# Side-chain changes in a nanobody designed against ZapA

The target is cell division protein ZapA from Nitrososphaerota.

Target sequence: MVTQSITVNGRNYTIILSEQTTMLVTRLRRLYNASYGDVESFDEISGAISSTINELRKHSINPEPREDDLDGVIQALLKLFEKKDANKS

Starting nanobody (both chains are numbered sequentially): QVQLQESGGGLVQPGGSLRLSCAASGSISSIIVMGWYRQTPGNQRELVATINIGGGTNYADSLKGRFTISRENAENTVYLQMNSLKPEDTAIYYCKYLIRERGGYVSTYWGQGTQVTVSS

Computed backbone of the complex, before any changes:
Amino acid sequence: MVTQSITVNGRNYTIILSEQTTMLVTRLRRLYNASYGDVESFDEISGAISSTINELRKHSINPEPREDDLDGVIQALLKLFEKKDANKS
Amino acid sequence: QVQLQESGGGLVQPGGSLRLSCAASGSISSIIVMGWYRQTPGNQRELVATINIGGGTNYADSLKGRFTISRENAENTVYLQMNSLKPEDTAIYYCKYLIRERGGYVSTYWGQGTQVTVSS
């Protein structure tokens, strides 16, 4: 099992680097970057974001994040999967 | 439970500028997306611009270059800077927020709208 450690607000979380985690983070990134151009899609996008975050909390992050840390953990996940070749140091 | 307060609308001459703001208050865990939409009578509400929690922006193609969306992270506030205003920009401008509520639940909220009128 491949994992990555992150620190949010002084607390450590373990990210499970599975195919499921990759799928969920990719879906979340697409939802965050959606155009939001039509009003009817807001409810669908809102629901999809909510369910994707819940799946990440349950399946991809250990321990389950504190409420105060959840946004920081999500941002770290999004950055982790964006910057695959940026870490040359 | 979340309340959106808009300001900055009004009457302006063609070629002029306005800055709209919209502040969110209430029980907020985080704001995922903030945006501006506009509507004229008899037409559907159309996208003006959005900005997400990571700073990514999206603009309606016809408004790109004249309008700039920005956010003030510490105050849960989104701004729309509107430059080179034209009469066809006359509309009711609405802010909209996607907010992550407690427990990972996501809700959407609309402001009440603010009128922008571009006329000489």
């Amino acid at each position: 099992m491949v994992t990555q450690s992150i620190t949010v607000n002084g607390r450590n979380y373990t990210i499970i680097l599975s195919e499921q985690t990759t799928m969920l983070v990719t879906r979340l990134r697409r939802l965050y970057n959606a155009s939001y151009g039509d009003v009817e899609s807001f409810d669908e996008i809102s629901g999809a974001i909510s369910s994707t975050i819940n799946e990440l909390r349950k399946h991809s992050i250990n321990p389950e994040p504190r409420e105060d840390d959840l946004d920081g953990v999500i941002q770290a996940l999004l950055k982790l999967f964006e910057k695959k070749d940026a870490n040359k140091s | 439970q979340v309340q959106l307060q808009e300001s900055g609308g009004g009457l302006v001459q063609p070629g002029g500028s306005l800055r709209l703001s919209c502040a969110a208050s209430g029980s907020i865990s985080s704001i995922i997306v903030m945006g501006w939409y506009r509507q004229t009578p008899g037409n559907q509400r159309e996208l003006v611009a959005t900005i997400n929690i990571g700073g990514g922006t999206n603009y309606a193609d016809s408004l790109k270059g004249r309008f700039t969306i920005s956010r003030e992270n510490a105050e849960n506030t989104v701004y729309l800077q509107m430059n080179s205003l034209k009469p066809e920009d006359t509309a009711i401008y609405y802010c909209k927020y996607l907010i992550r509520e407690r427990g990972g639940y996501v809700s959407t909220y609309w402001g009440q709208g603010t009128q922008v009128t571009v006329s000489s």

All structures and binding outcomes here are computed predictions rather than measurements.

## CDR3 against the target's helices

The first variant has methionine in place of Leu98 and aspartate in place of Gly104, both in the binder's CDR3, and is predicted to bind better than the starting design. Leu98 packs against the target's Tyr36 and Phe42; the longer, flexible methionine keeps those contacts and also reaches Ile45, Ser46 and Ile49. Asp104 retains glycine's backbone hydrogen bond to the target's Ser50 and adds packing on Ile53 and Asn54. Fuller coverage of a largely hydrophobic surface may explain the gain, though neither change is tested alone. Both are carried forward.

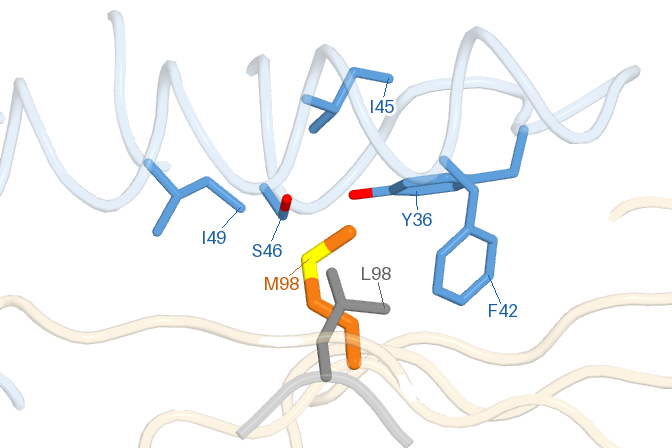
Methionine in place of Leu98 beside the target's Tyr36, Phe42, Ile45, Ser46 and Ile49, with the old side chain gray, the new one orange and target residues blue. Dashes in these pictures mark polar contacts in a single prediction; some don't hold up in repeat predictions, and the text doesn't count them.

Leucine in place of Lys96 with histidine in place of Met98, compared with the best design so far, produces much looser predicted binding. Leu96 packs on the target's Tyr36 and Phe42 but cannot form lysine's salt bridge to Asp43. His98 hydrogen-bonds to the target's Tyr36 and Ser46 while giving up the packing on Ile45 and Ile49. The new hydrogen bonds apparently do not repay the combined losses, and both changes are dropped.

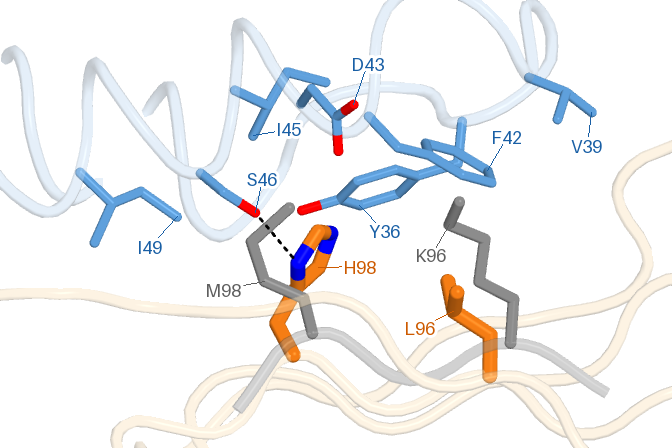
Leucine in place of Lys96 and histidine in place of Met98, near the target's Tyr36, Phe42, Asp43, Ser46 and Ile49.

With lysine in place of Arg102 in CDR3, the binder is expected to hold the target about as strongly as the best design so far. Arginine packs against the target's Glu67, whereas lysine keeps the positive charge but hardly reaches that residue. This packing seems to matter little, and Arg102 stays.

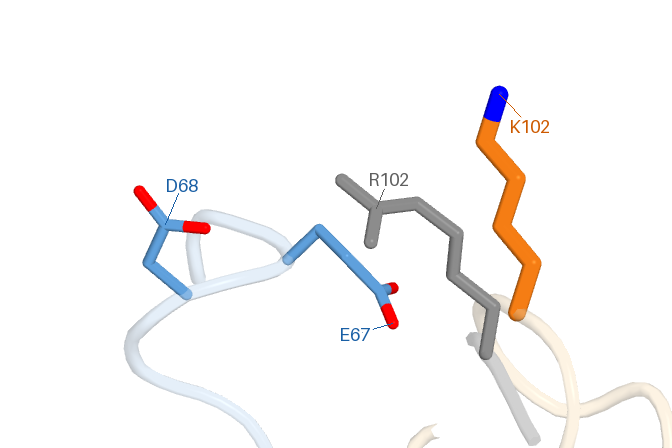
Lysine in place of Arg102, near the target's Glu67 and Asp68.

Valine in place of the binder's Lys96 is predicted to be worse than the best design so far. Valine still packs on the target's Phe42, but the salt bridge to Asp43 disappears, as does the hydrogen bond from the binder's Thr108 to that aspartate. Lysine, which is retained, probably suits this site because it offers both a hydrocarbon stem for the ring and a charged tip for the acid.

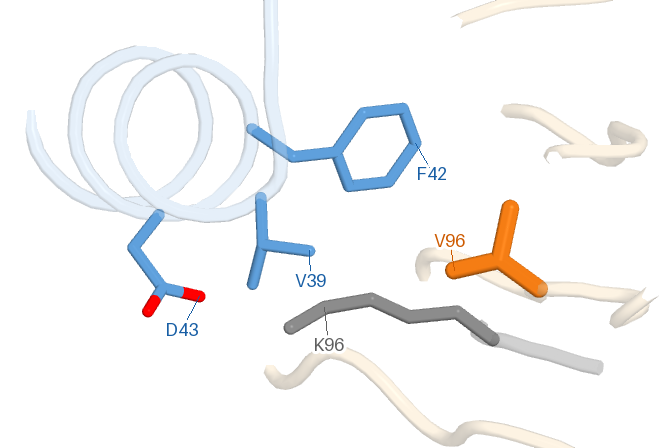
Valine in place of Lys96, near the target's Val39, Phe42 and Asp43.

## The flanks of the interface

Glycine in place of Arg100 in CDR3 produces looser modelled binding than the best design so far. Arginine packs on the target's Leu70 and forms a salt bridge with Asp71; glycine has no side chain for either task and only grazes Ser50. The binder shifts, and its Val33 and Tyr37 lose their contacts with the target's Tyr36. Arg100 thus appears to help position the whole nanobody, and it is kept.

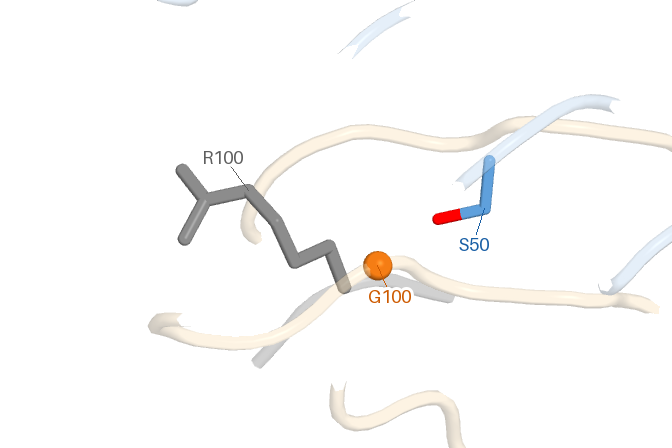
Glycine in place of Arg100 near the target's Ser50, with the old binder laid onto the new pose.

The variant with asparagine in place of both Ser30 in CDR1 and Arg102 in CDR3 is predicted to bind less strongly than the best design so far. Asn30 packs against and hydrogen-bonds to the target's Asp71, which serine scarcely contacts, while Asn102 largely loses touch with Glu67. Lysine at 102 gives up that contact without penalty, so losing a positive charge near acidic residues is a possible cause, although Asn30 could also be responsible. Neither change is adopted.

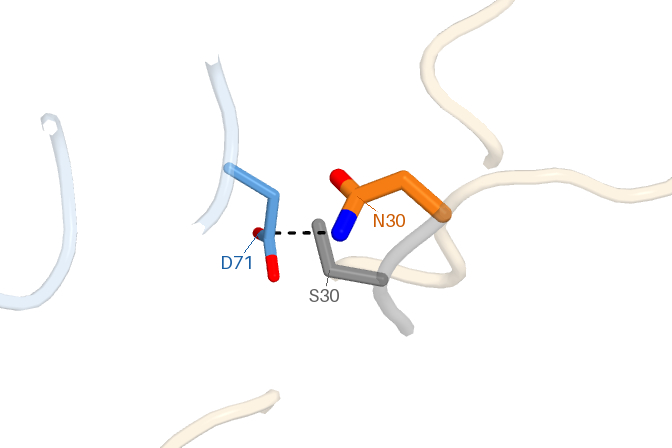
Asparagine in place of Ser30, beside the target's Asp71.

Methionine in place of Thr108 in CDR3 gives a prediction far worse than the best design so far. Threonine packs on the target's Phe42 and hydrogen-bonds to Asp43. Methionine loses that bond and reaches Tyr36, Phe42 and Ile45, the surface already covered by the binder's Met98. The pose shifts, and the binder's Ile32 and Val33 lose packing contacts. The added bulk probably crowds an occupied site, and Thr108 remains.

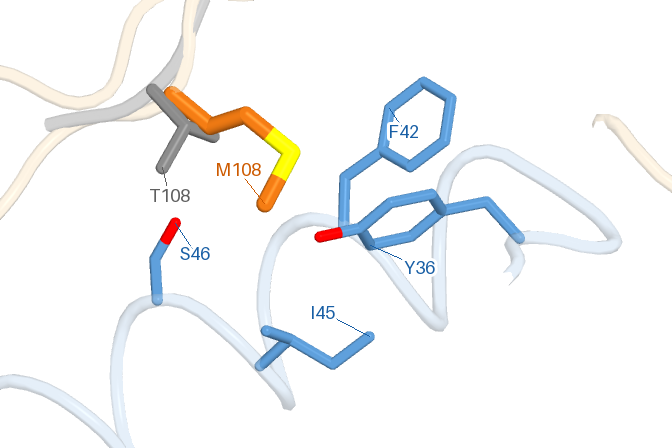
Methionine in place of Thr108 near the target's Tyr36, Phe42, Ile45 and Ser46, with the old binder laid onto the new pose.

Threonine in place of Ser30 with isoleucine in place of Arg100 produces much looser predicted binding than the best design so far. The complex cannot be modelled reliably, so no new contacts can be assigned. Isoleucine cannot replace arginine's salt bridge to the target's Asp71, which fits the glycine result, but a contribution from Thr30 is not excluded. Both changes are discarded.

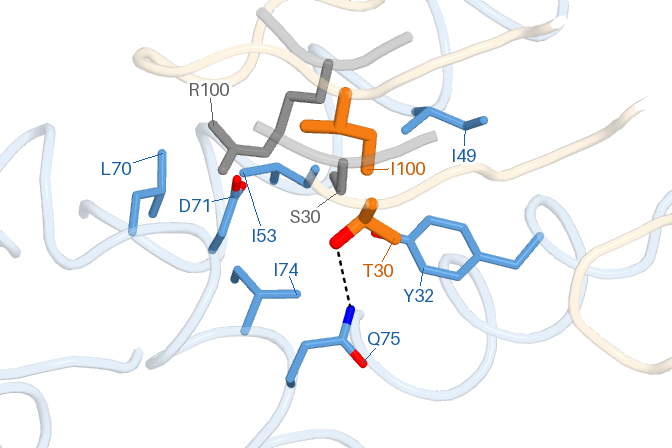
Isoleucine in place of Arg100 and threonine in place of Ser30, with target residues including Ile53, Leu70, Asp71 and Ile74.

## Around the target's Ser35 and Tyr36

With lysine in place of Ser30 and isoleucine in place of Val33, both in CDR1, the binder is expected to bind less strongly than the best design so far. Lys30 packs on the target's Asp71 without forming a salt bridge, and Ile33 contacts Tyr36 and Phe42 as valine does. In CDR2, Asn52 loses its hydrogen bonds to the target's Tyr32 backbone and Asn33, and Asn58 loses its bond to the Ser35 backbone. The larger residue at 33 may disturb this neighbouring loop, though its effect is not isolated. The pair is not kept.

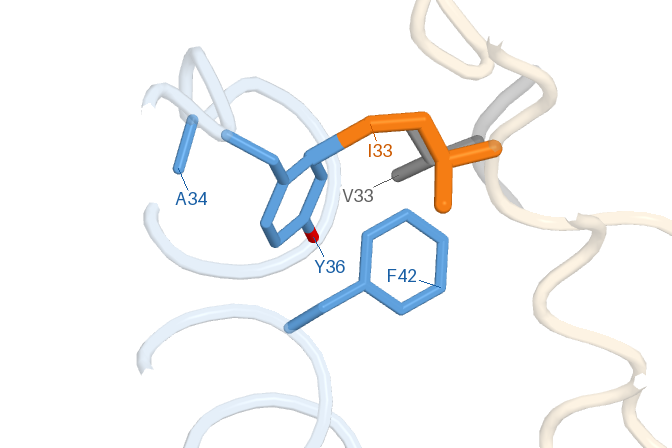
Isoleucine in place of Val33, near the target's Ala34, Tyr36 and Phe42.

Isoleucine in place of Val33, now with leucine in place of Met98, is predicted to be worse than the best design so far. Ile33 again gains no new partner, and the binder's Asn58 again loses its hydrogen bond to the target's Ser35. Leu98 contacts the target's Phe42, Ser46 and Ile49 but misses Tyr36 and Ile45. Either change could account for the decline, and Val33 and Met98 are retained.

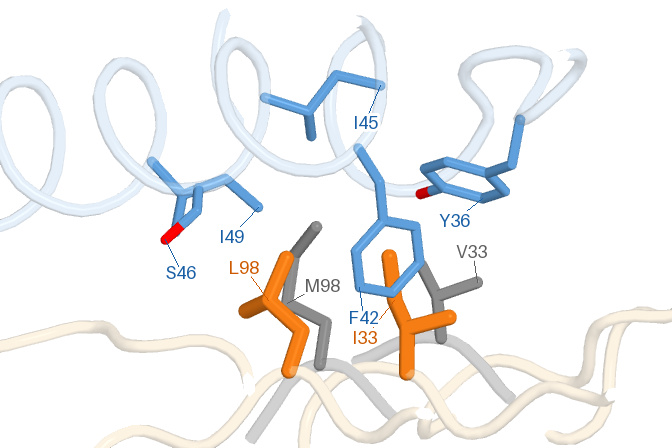
Isoleucine in place of Val33 and leucine in place of Met98, near the target's Tyr36, Phe42, Ile45, Ser46 and Ile49.

Histidine in place of Asn58 in CDR2 produces predicted binding equivalent to the best design so far. Histidine still packs on the target's Ser35 but lacks the hydrogen bond to its backbone. That bond seems dispensable here, so its loss alone is unlikely to explain the isoleucine variants. Asn58 stays.

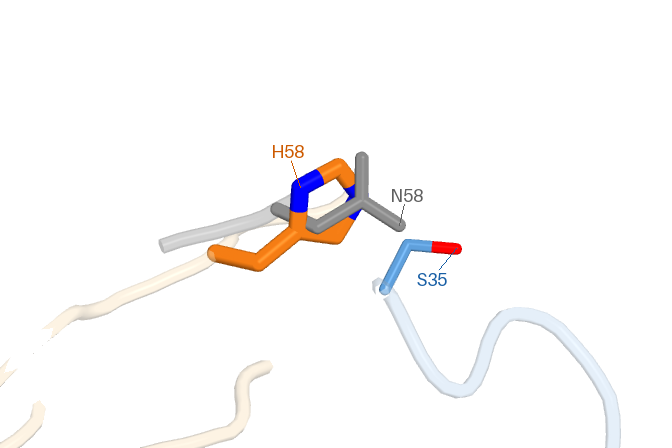
Histidine in place of Asn58, beside the target's Ser35.

## The binder's loops from Phe42 to Leu78 of the target

The variant with tyrosine in place of Ser29 in CDR1 and glycine in place of Asp104 in CDR3 is predicted to bind more strongly than the best design so far. Serine lies at the fringe of the target's Asp71, whereas the large tyrosine ring packs on Glu67. Gly104 gives up side-chain packing on the target's Ile53 and Asn54, but its backbone hydrogen-bonds to Asn54 as well as Ser50. The binder's Arg100 also gains a hydrogen bond to the target's Glu67 backbone. The credit cannot be divided between the changes, and both are carried forward.

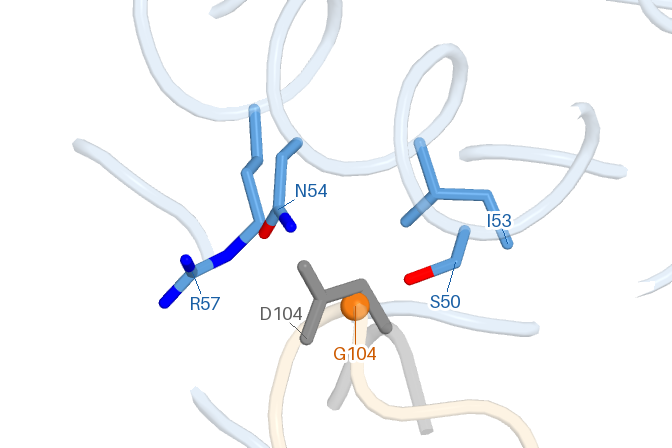
Glycine in place of Asp104, near the target's Ser50, Ile53, Asn54 and Arg57.

Serine in place of the binder's Gly104 gives about the same prediction as the best design so far. It keeps the backbone hydrogen bond to the target's Ser50, hydrogen-bonds to Asn54 and packs on Ile53 and Asn54. A small side chain evidently fits without adding much, and glycine is retained.

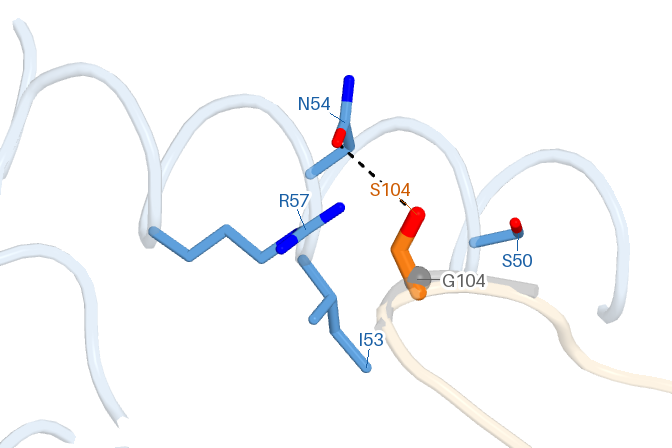
Serine in place of Gly104, near the target's Ser50, Ile53, Asn54 and Arg57.

Glutamate in place of the binder's Met98 produces far looser predicted binding than the best design so far. No dependable pose emerges. Methionine lies among the target's Tyr36, Phe42, Ile45 and Ile49, and burying a carboxylate there, close to Asp43, would probably be costly despite the similar side-chain length. The change is dropped.

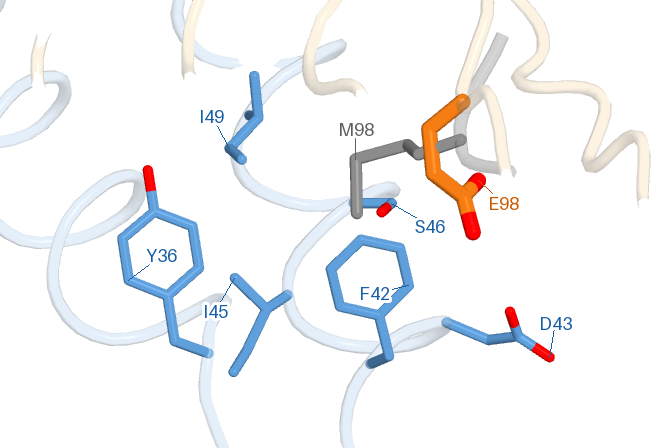
Glutamate in place of Met98, with the target's Tyr36, Phe42, Asp43, Ile45 and Ile49.

With leucine in place of Gly54 in CDR2, the binder is expected to bind more strongly than the best design so far. Glycine only brushes the target's Gln75, while leucine packs on Tyr32 and Leu78. Covering this hydrophobic patch appears to outweigh the loss of the hydrogen bond between the binder's Arg100 and the target's Glu67 backbone. Leu54 is carried forward.

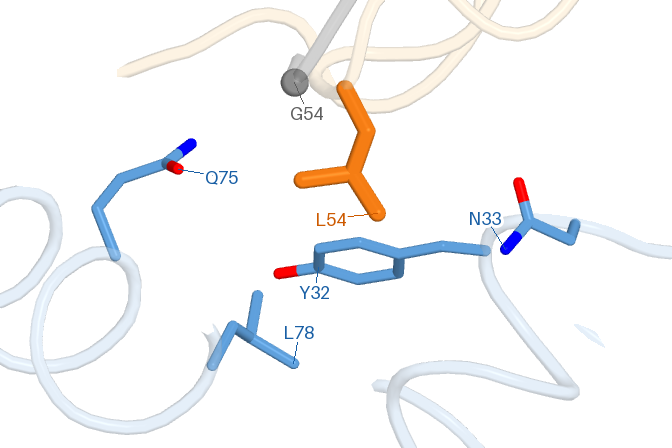
Leucine in place of Gly54, near the target's Tyr32, Asn33, Gln75 and Leu78.

Isoleucine in place of the binder's Met98 is predicted to be far worse than the best design so far. It contacts the target's Phe42 and Ser46 but not Tyr36, Ile45 or Ile49, and the binder's Arg100 loses its salt bridges to Glu67 and Asp71. Hydrophobicity alone is evidently insufficient, and the site probably needs the reach and flexibility of an unbranched chain. Met98 stays.

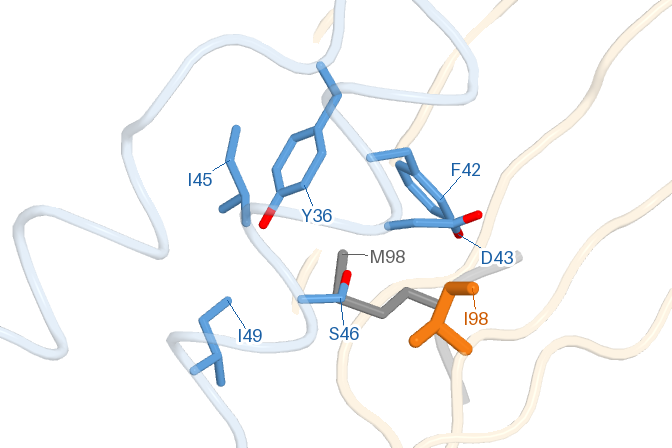
Isoleucine in place of Met98, near the target's Tyr36, Phe42, Ile45, Ser46 and Ile49.

Leucine in place of Tyr97 in CDR3 produces modelled binding equivalent to the best design so far. Both residues make only marginal contact with the target's Phe42, so this position seems to contribute little directly, unlike its neighbours at 96 and 98. Tyr97 is kept.

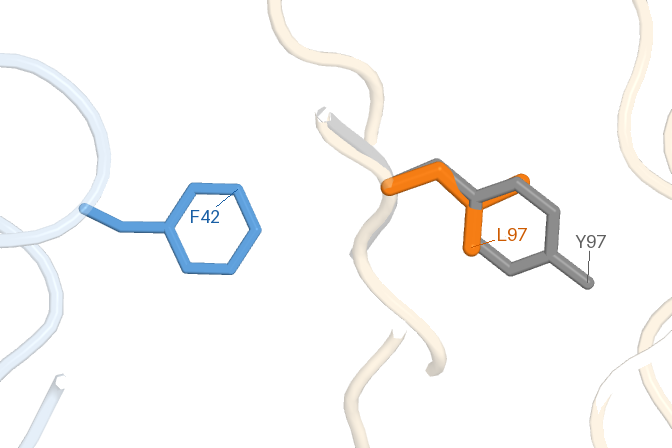
Leucine in place of Tyr97, near the target's Phe42.

The variant with alanine in place of Gly104 and isoleucine in place of Tyr105, both in CDR3, is predicted to bind about as strongly as the best design so far. Ala104 keeps the backbone hydrogen bond to the target's Ser50 and trades the one to Asn54 for packing on Ile53 and Asn54. Residue 105 remains almost out of reach of the target's Ser50. These modest differences may roughly cancel, and neither change is adopted.

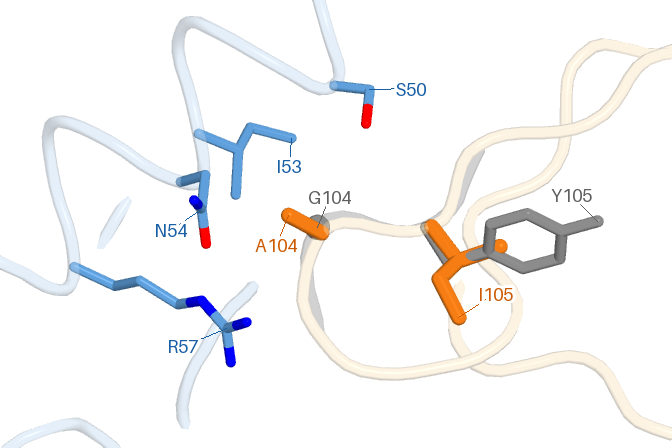
Alanine in place of Gly104 and isoleucine in place of Tyr105, near the target's Ser50, Ile53, Asn54 and Arg57.

Aspartate in place of Ile53 with serine in place of Asn58, both in CDR2, gives a prediction far worse than the best design so far. Isoleucine packs on the target's Tyr32, whereas aspartate leaves that ring and hydrogen-bonds to Gln75. Ser58 loses both the hydrogen bond and most of the contact with the target's Ser35. Since histidine is tolerated at 58, the charge beside a hydrophobic patch is the likelier cause, although histidine preserves packing that serine does not. Both changes are dropped.

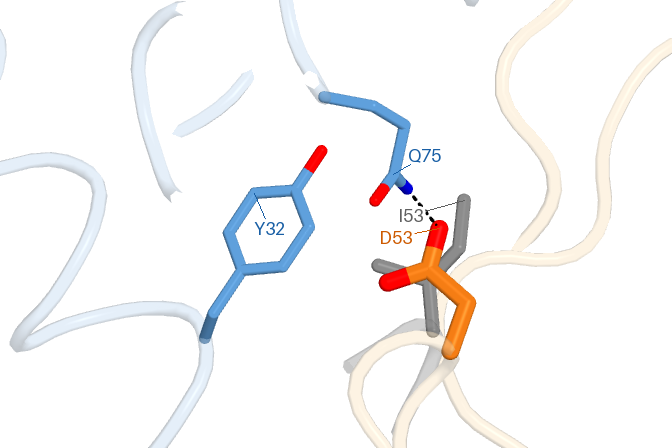
Aspartate in place of Ile53, near the target's Tyr32 and Gln75.

## The resulting design and the target's preferences

The best design overall has tyrosine in place of Ser29, leucine in place of Gly54 and methionine in place of Leu98, with position 104 back at glycine. Its interface is modelled with confidence, and it is predicted to bind far better than the starting design.

Final nanobody: QVQLQESGGGLVQPGGSLRLSCAASGSIYSIIVMGWYRQTPGNQRELVATINILGGTNYADSLKGRFTISRENAENTVYLQMNSLKPEDTAIYYCKYMIRERGGYVSTYWGQGTQVTVSS

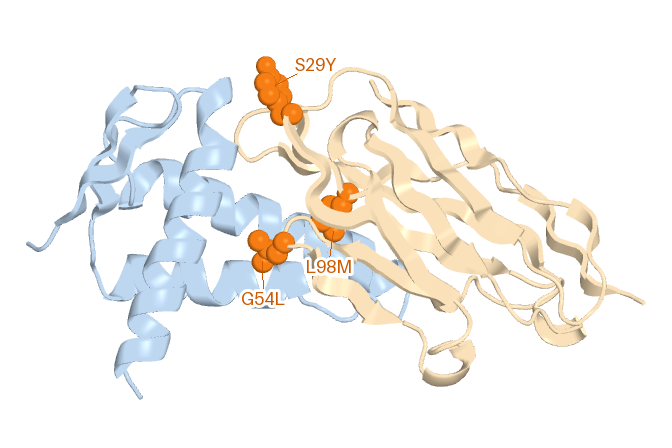
The whole final complex, with the target pale blue, the binder pale orange and the side chains that differ from the start as orange spheres.

The predictions favor a long, flexible, nonpolar side chain at binder position 98, where methionine spans the target's Tyr36, Phe42, Ile45 and Ile49. Around it they favor retaining the compact Val33 and Thr108. The binder's framework residues Tyr37, Leu47 and Trp110 also contact this region but are not varied. At the target's Tyr32 and Leu78, the preference is for aliphatic side chains, supplied by the binder's Ile53 and Leu54.

For the target's acidic residues, the predictions favor long, positively charged partners: the binder's Lys96 for Asp43, and Arg100 for Glu67 and Asp71. The binder's Tyr29 adds packing on Glu67, though its benefit is seen only together with the return of Gly104. Position 104 binds the target's Ser50 through its backbone and accepts glycine, serine or alanine, while positions 58, 97, 102 and 105 tolerate some substitution.

The predictions disfavor charge or β-branching at position 98, extra bulk at 108, loss of the basic side chains at 96 and 100 and, less certainly, an acid at 53. A new hydrogen bond is not expected to improve binding when it comes at the cost of hydrophobic packing or a salt bridge.